The target was the magnesium transporter MgtE intracellular domain-containing protein from Geobacteraceae.

Target sequence: MKRVARVLTCAVLMLLWLSSHGSTSLRKTAMAANPQPAKPAGEAAAGSYQASSPKTAQDEAEGLEIRRQQLAEKEAALNAKELELKKSTARLDARINEINAAKKSLDDSLSTKKKVESERYVKMLKMFKKMRPEESAKLMDKLEEDVAIEMLNKLDQKTTLKLIPYLNQPRVLKWVKENLRADR

Starting minibinder: GRARRLRRSARIARLARPILRVLRRMIARDPSARDFAREVIDIMRESFRRRGFDSPRDRRWLERAARDLLRA

Backbone model:
Amino acid sequence: MKRVARVLTCAVLMLLWLSSHGSTSLRKTAMAANPQPAKPAGEAAAGSYQASSPKTAQDEAEGLEIRRQQLAEKEAALNAKELELKKSTARLDARINEINAAKKSLDDSLSTKKKVESERYVKMLKMFKKMRPEESAKLMDKLEEDVAIEMLNKLDQKTTLKLIPYLNQPRVLKWVKENLRADR
Amino acid sequence: GRARRLRRSARIARLARPILRVLRRMIARDPSARDFAREVIDIMRESFRRRGFDSPRDRRWLERAARDLLRA
């Protein structure tokens, strides 16, 4: 429970972090880059523009370009990381689907096996009920002990009591012992 | 309590009495079945003791039934 809550919290924080990084870069650069070209209206303003030091204006433009390159590299790195996370998530989803399909296939196989075994047991019980007690006991004695005792437990009491005189005595003792034990 | 004890007693009588009847028939046909009947009765005694369901009435019933059975 607590480990699942931590994973979900980390995922939410990561999504919020990604959302905030995606929204920050669009407006600042456009506003800062273009205030000067909008006002070439007067020649007196234009003359003052050239009187300033060319080295200072060149240094500012160089600094802005370096910053622009750094932001572009960061954005490319974030995009590459986002793509890798999408790929990783898709692989995990595919693996989860494969595991779920395998689990379902296994569950279906186990359920089918239980049904077939149950139906076979019911058919055998019907046969033992219809057979004469002597013949039924002979056949039951050929079965493995654990199988024979389970069948005796599944038969109605009246039928089982008819078999007792003809069954292997050690098996009857084991059956009696199990049926007279404390309830479970 | 009392209800649980009565249900256990009824279950034992429901299974033990028919088994003892079958054992009586087996002994009537073949007296050597008496040894087998003793083993079944020993299992019944142990089951009564293990359950903590060892009322003097149930014990007296079982011992009386065993005496009558093995005498035959």

Every structure and binding effect described here was computed, not measured.

The first mutant changed the binder's R to N at position 51, in helix 2. The arginine had rested against target L180, R181 and A182, hydrogen bonding to the backbone of the first two. This mutant was predicted to bind more avidly than the starting design, and it became the reference, the best design so far and the base for further substitutions. N51 touched target A182 and bonded to its backbone, while binder R8 reached A182 and binder R11 bonded to the backbone of target N179. The shorter side chain may have let helix 1 settle closer.

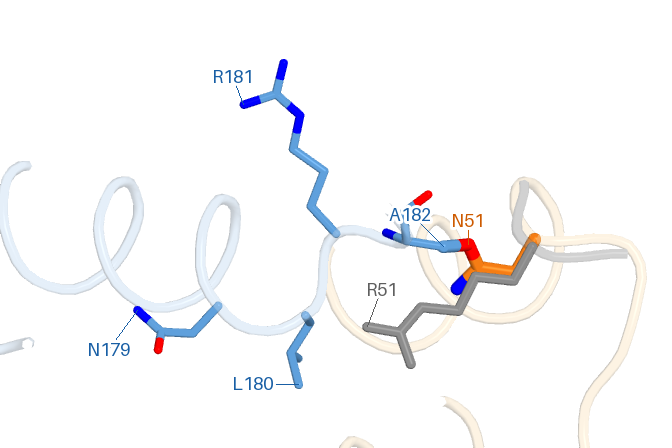
R to N at position 51, with the old side chain gray, the new one orange, and target N179, L180, R181 and A182 blue. These views use one predicted model apiece and draw its polar contacts as dashes; the text follows the consensus of the predictions, so the two can differ.

Next came F to S at position 36, in helix 2, where the ring had lain against target Q169, V172 and L173. So, this mutant versus the reference: far weaker predicted binding. No reliable bound arrangement emerged, probably because a small polar serine could not cover that largely hydrophobic patch.

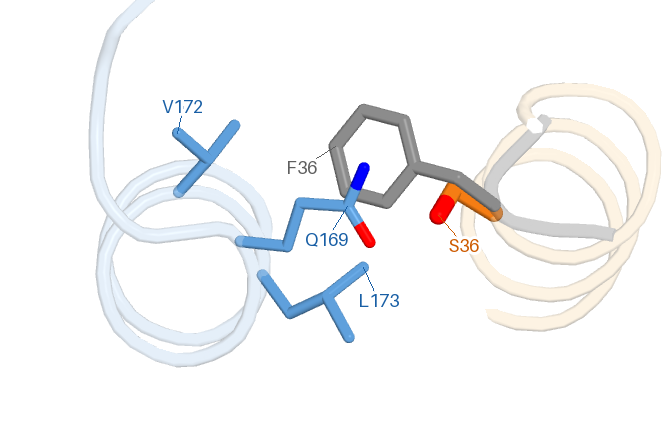
F to S at position 36, overlaid on the reference pose, with target Q169, V172 and L173.

In helix 1, a mutant changed I to V at position 19, which had only grazed target L161, W175 and V176. I called it a predicted loser for binding. Valine brushed target L161, I164 and W175, and binder N51 and F53 gained contacts with target R181 and A182, respectively. Losing a carbon may have loosened the hydrophobic packing.

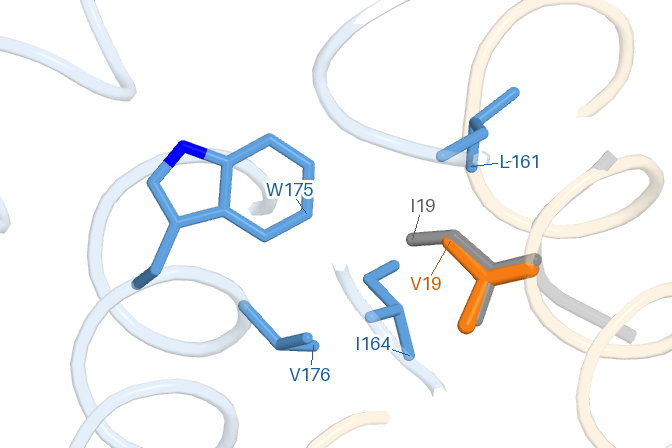
I to V at position 19, near target L161, I164, W175 and V176.

Another mutant put F to M at position 36, replacing the ring on target Q169, V172 and L173. The computed verdict was inconsequential, and the reference stayed. Methionine covered the same residues, suggesting that a sizeable hydrophobic chain could stand in for the ring. Other contacts shifted both ways: binder R29 gained a bond to the backbone of target P165, for example, while binder I43 lost target L173.

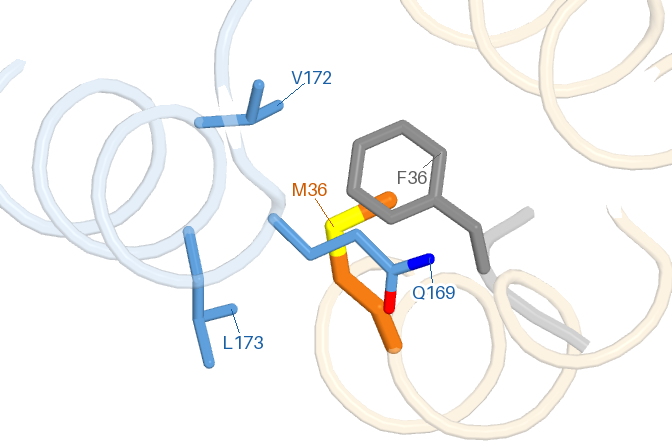
F to M at position 36, beside target Q169, V172 and L173.

Then came M to A at position 44, a helix 2 residue that had leaned on target L180. This mutant was expected to bind far less avidly than the reference. It could not be placed on the target with confidence; perhaps alanine left a hollow beside L180 or within the binder itself.

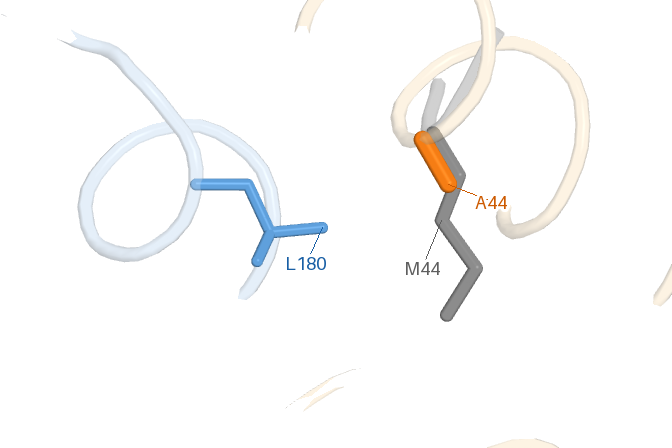
M to A at position 44, beside target L180.

One turn along, the substitution was S to I at position 47. The serine had touched target L180 and hydrogen bonded to its backbone. Against the reference, modelled binding was much weaker. No convincing complex appeared. Isoleucine has no hydroxyl to make that bond, and its branched bulk probably crowded the site.

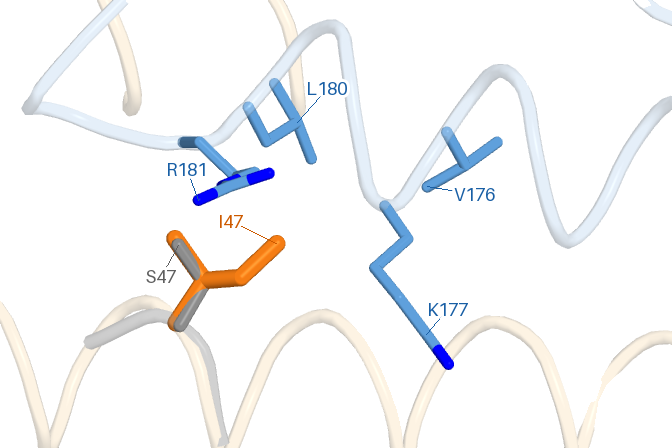
S to I at position 47, with target V176, K177, L180 and R181.

The next mutant paired R to H at position 14 with I to M at position 19, both in helix 1. The arginine had skimmed target Q157, and the isoleucine target L161, W175 and V176. I counted the pair a loser for predicted binding. H14 still skimmed Q157, M19 pressed on target I164, and binder R29 hydrogen bonded to target Y166. Those added contacts did not explain the loss, and neither substitution could be blamed alone.

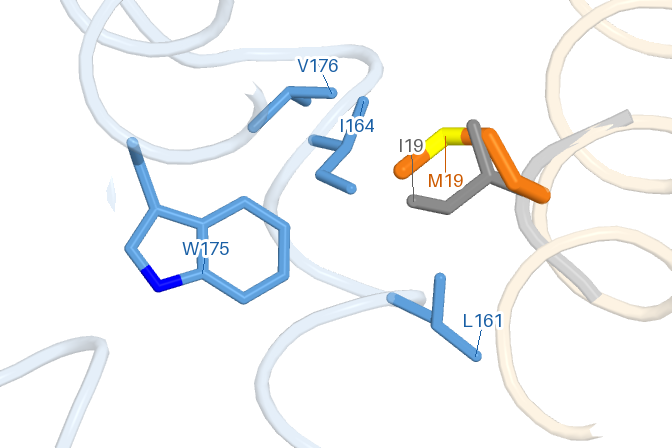
I to M at position 19, near target L161, I164, W175 and V176.

A single substitution followed, I to A at position 19, again replacing the light touch on target L161, W175 and V176. The prediction came back strongly detrimental. The mutant had no dependable binding position. Alanine removed more bulk than valine and cost more, suggesting that isoleucine filled important space despite its faint target contacts.

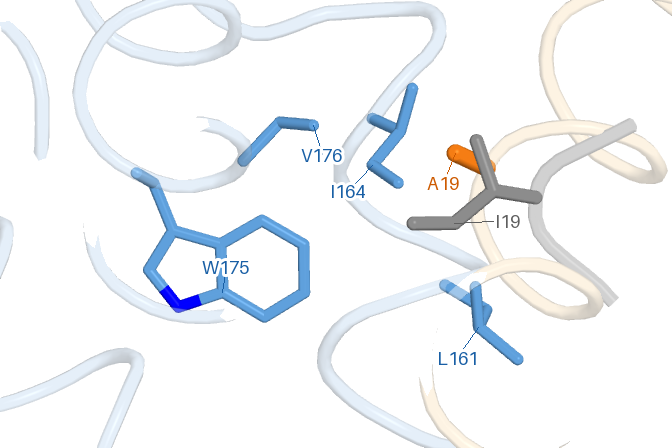
I to A at position 19, overlaid on the reference pose, with target L161, I164, W175 and V176.

Another mutant combined I to Y at position 19 with F to Y at position 36. The isoleucine had bordered target L161, W175 and V176, and the phenylalanine had covered target Q169, V172 and L173. The pair was predicted to bind much less avidly than the reference. Its placement was uncertain. Either tyrosine might have crowded the interface or buried a hydroxyl without a partner.

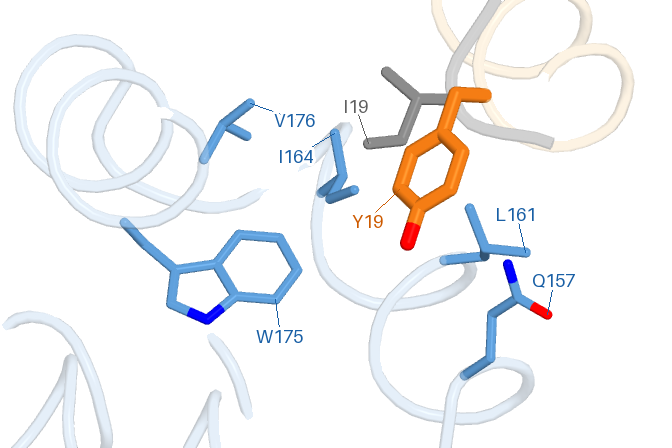
I to Y at position 19, with target Q157, L161, I164, W175 and V176.

Then came F to A at position 36, at the contact with target Q169, V172 and L173. So, alanine versus the reference: far weaker computed binding. No trustworthy complex resulted. Since nonpolar alanine fared like serine, while methionine was tolerated, lost bulk seemed the likeliest cause.

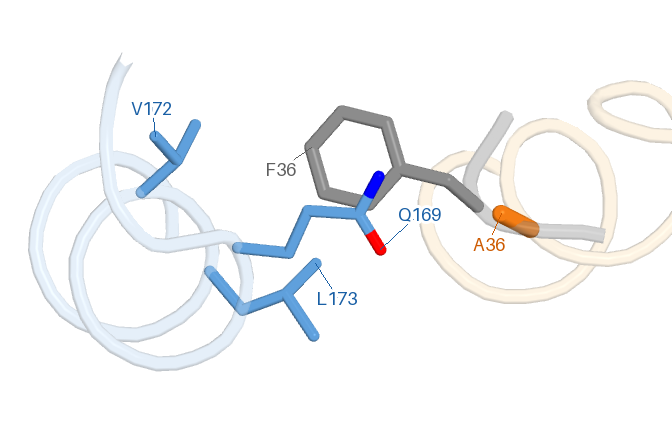
F to A at position 36, overlaid on the reference pose, with target Q169, V172 and L173.

Back in helix 1, a mutant changed I to S at position 12, which had sat against target L180. I called this one a predicted loser. Serine scarcely reached L180, and binder R11 lost its bond to the backbone of target N179. Less hydrophobic cover on the leucine may have loosened this end of the helix.

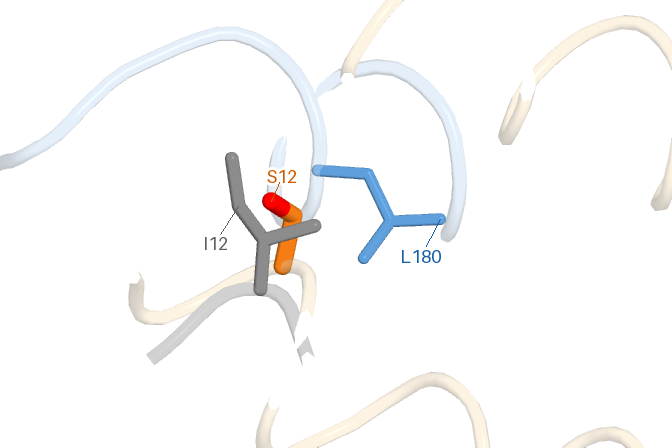
I to S at position 12, beside target L180.

Helix 2 then received E to Q at position 39 and R to Q at position 50. The glutamate had rested on target L173, and the arginine had just reached target R181. The computed verdict was beneficial, and this mutant, still carrying N51, became the reference. Q39 kept the L173 contact, and Q50 lightly touched target A182. Removing a positive charge near R181 may have eased repulsion, or a neutral amide may have suited the leucine better; the two substitutions were never separated.

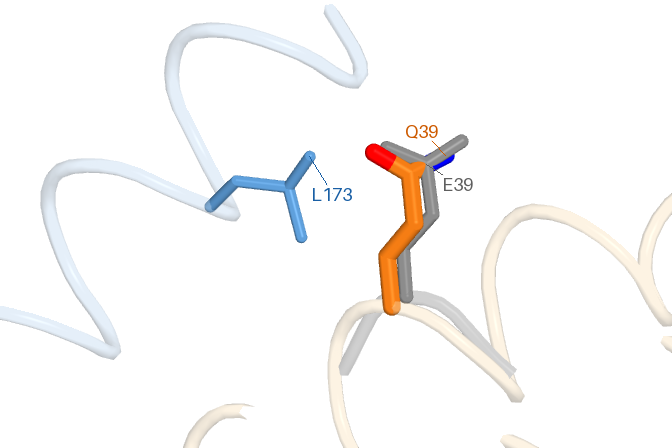
E to Q at position 39, beside target L173.

On that background came R to A at position 29, in helix 1, and Q to M at position 39. The arginine had grazed target Y166, and the glutamine had lain on target L173. This mutant was expected to bind far less avidly than the reference. With no credible complex to inspect, contacts could not explain the drop or assign it to either substitution.

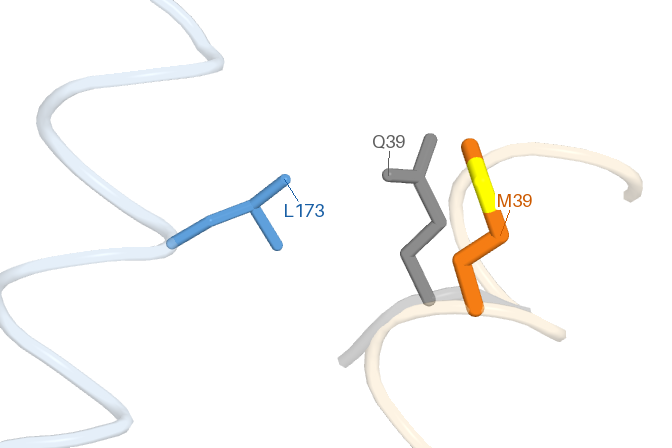
Q to M at position 39, overlaid on the reference pose, with target L173.

The next mutant joined I to E at position 19 with R to V at position 29. The isoleucine had brushed target L161 and W175, and the arginine target Y166. Set against the reference, predicted binding was much weaker. No clear binding mode emerged. A charge in hydrophobic surroundings was a plausible cause, though the valine may have contributed.

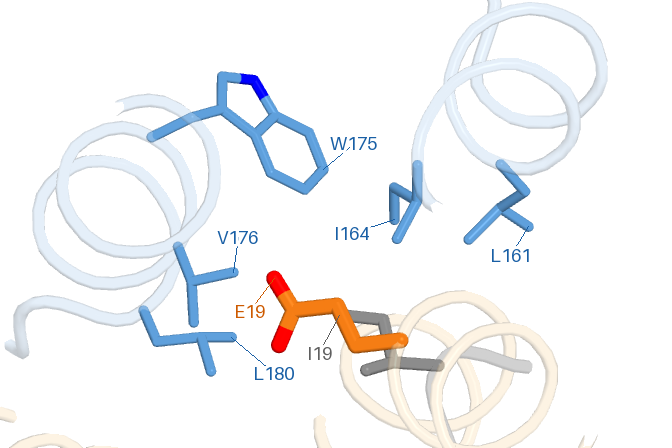
I to E at position 19, overlaid on the reference pose, with target L161, I164, W175, V176 and L180.

F to A at position 36 was then tried on the current reference, where the ring still met target Q169, V172 and L173. I called it a heavy loser for predicted binding. Again the binder could not be reliably positioned, suggesting that the new glutamines had not relieved the need for bulk here.

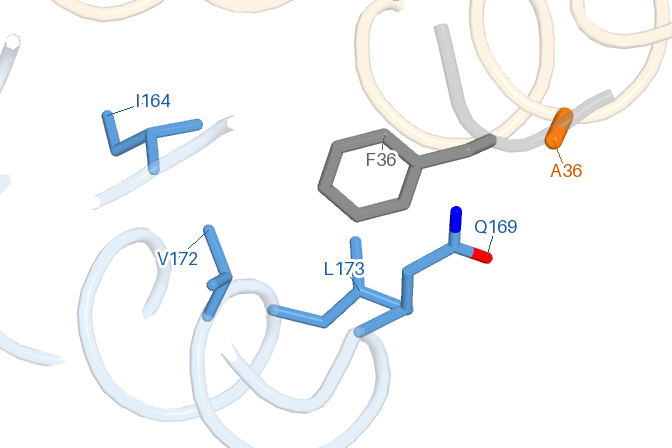
F to A at position 36, overlaid on the reference pose, with target I164, Q169, V172 and L173.

Another pair was R to L at position 29 and N to Y at position 51. The arginine had skimmed target Y166, and the asparagine had rested on target A182. The modelled verdict was severely detrimental. The bound arrangement was unresolved. Tyrosine may have been too large beside the target's terminal loop, but every mutant lacking binder R29 had fared badly, always with a second substitution, so the cause stayed open.

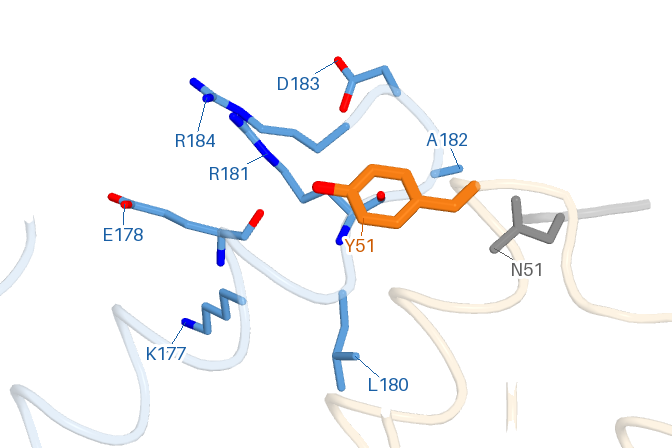
N to Y at position 51, overlaid on the reference pose, with target residues including L180, R181, A182 and D183.

Then came N to V at position 51, replacing the amide against target A182. This mutant was predicted to bind far more avidly than the reference, and took its place. Valine kept the A182 contact. Binder R11 gained a bond to the backbone of target R181 and a contact with target R184, while binder I12 lost its packing against target L180. A compact nonpolar side chain probably suited the alanine and let the loop settle against R11.

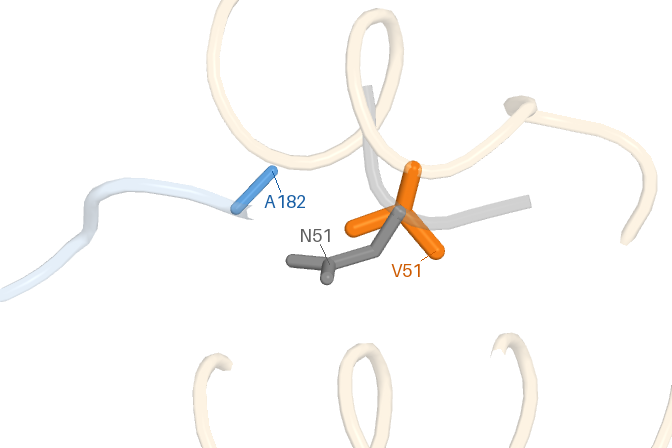
N to V at position 51, beside target A182.

That mutant was the best overall, with predicted binding far better than the start. It carried E to Q at position 39, R to Q at position 50 and, by way of asparagine, R to V at position 51.

Final minibinder: GRARRLRRSARIARLARPILRVLRRMIARDPSARDFARQVIDIMRESFRQVGFDSPRDRRWLERAARDLLRA

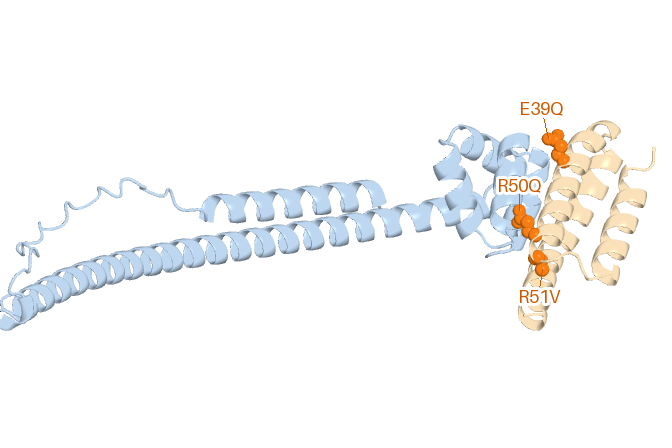
The whole final complex, with the target pale blue, the binder pale orange and the side chains that differ from the start as orange spheres.

The predictions favored a binder that covered the target's helical surface with hydrophobic side chains. Binder L15, P18, V22 and M26 lay across target residues including L161, I164, P165 and L180, and binder I43 met target L173, V176 and K177, though none of these was varied. Binder position 36 needed hydrophobic bulk, phenylalanine or methionine, and position 19 did best with isoleucine. Around target L180, the predictions favored keeping binder I12, M44 and the small, hydrogen-bonding S47, although I12 and M44 were not prominent contacts in the final complex.

At the target's terminal loop, they favored a compact valine at binder position 51, with binder R8 and R11 bonding to the target backbone. Neutral glutamines at binder positions 39 and 50 were favored as a pair. The things to avoid were shrinking the binder's hydrophobic side chains at 12, 19, 36 or 44 and putting nonpolar bulk at 47. Less certainly, because these were seen only in pairs, the predictions also disfavored charge or a large ring at 19, tyrosine at 51, and replacing R29.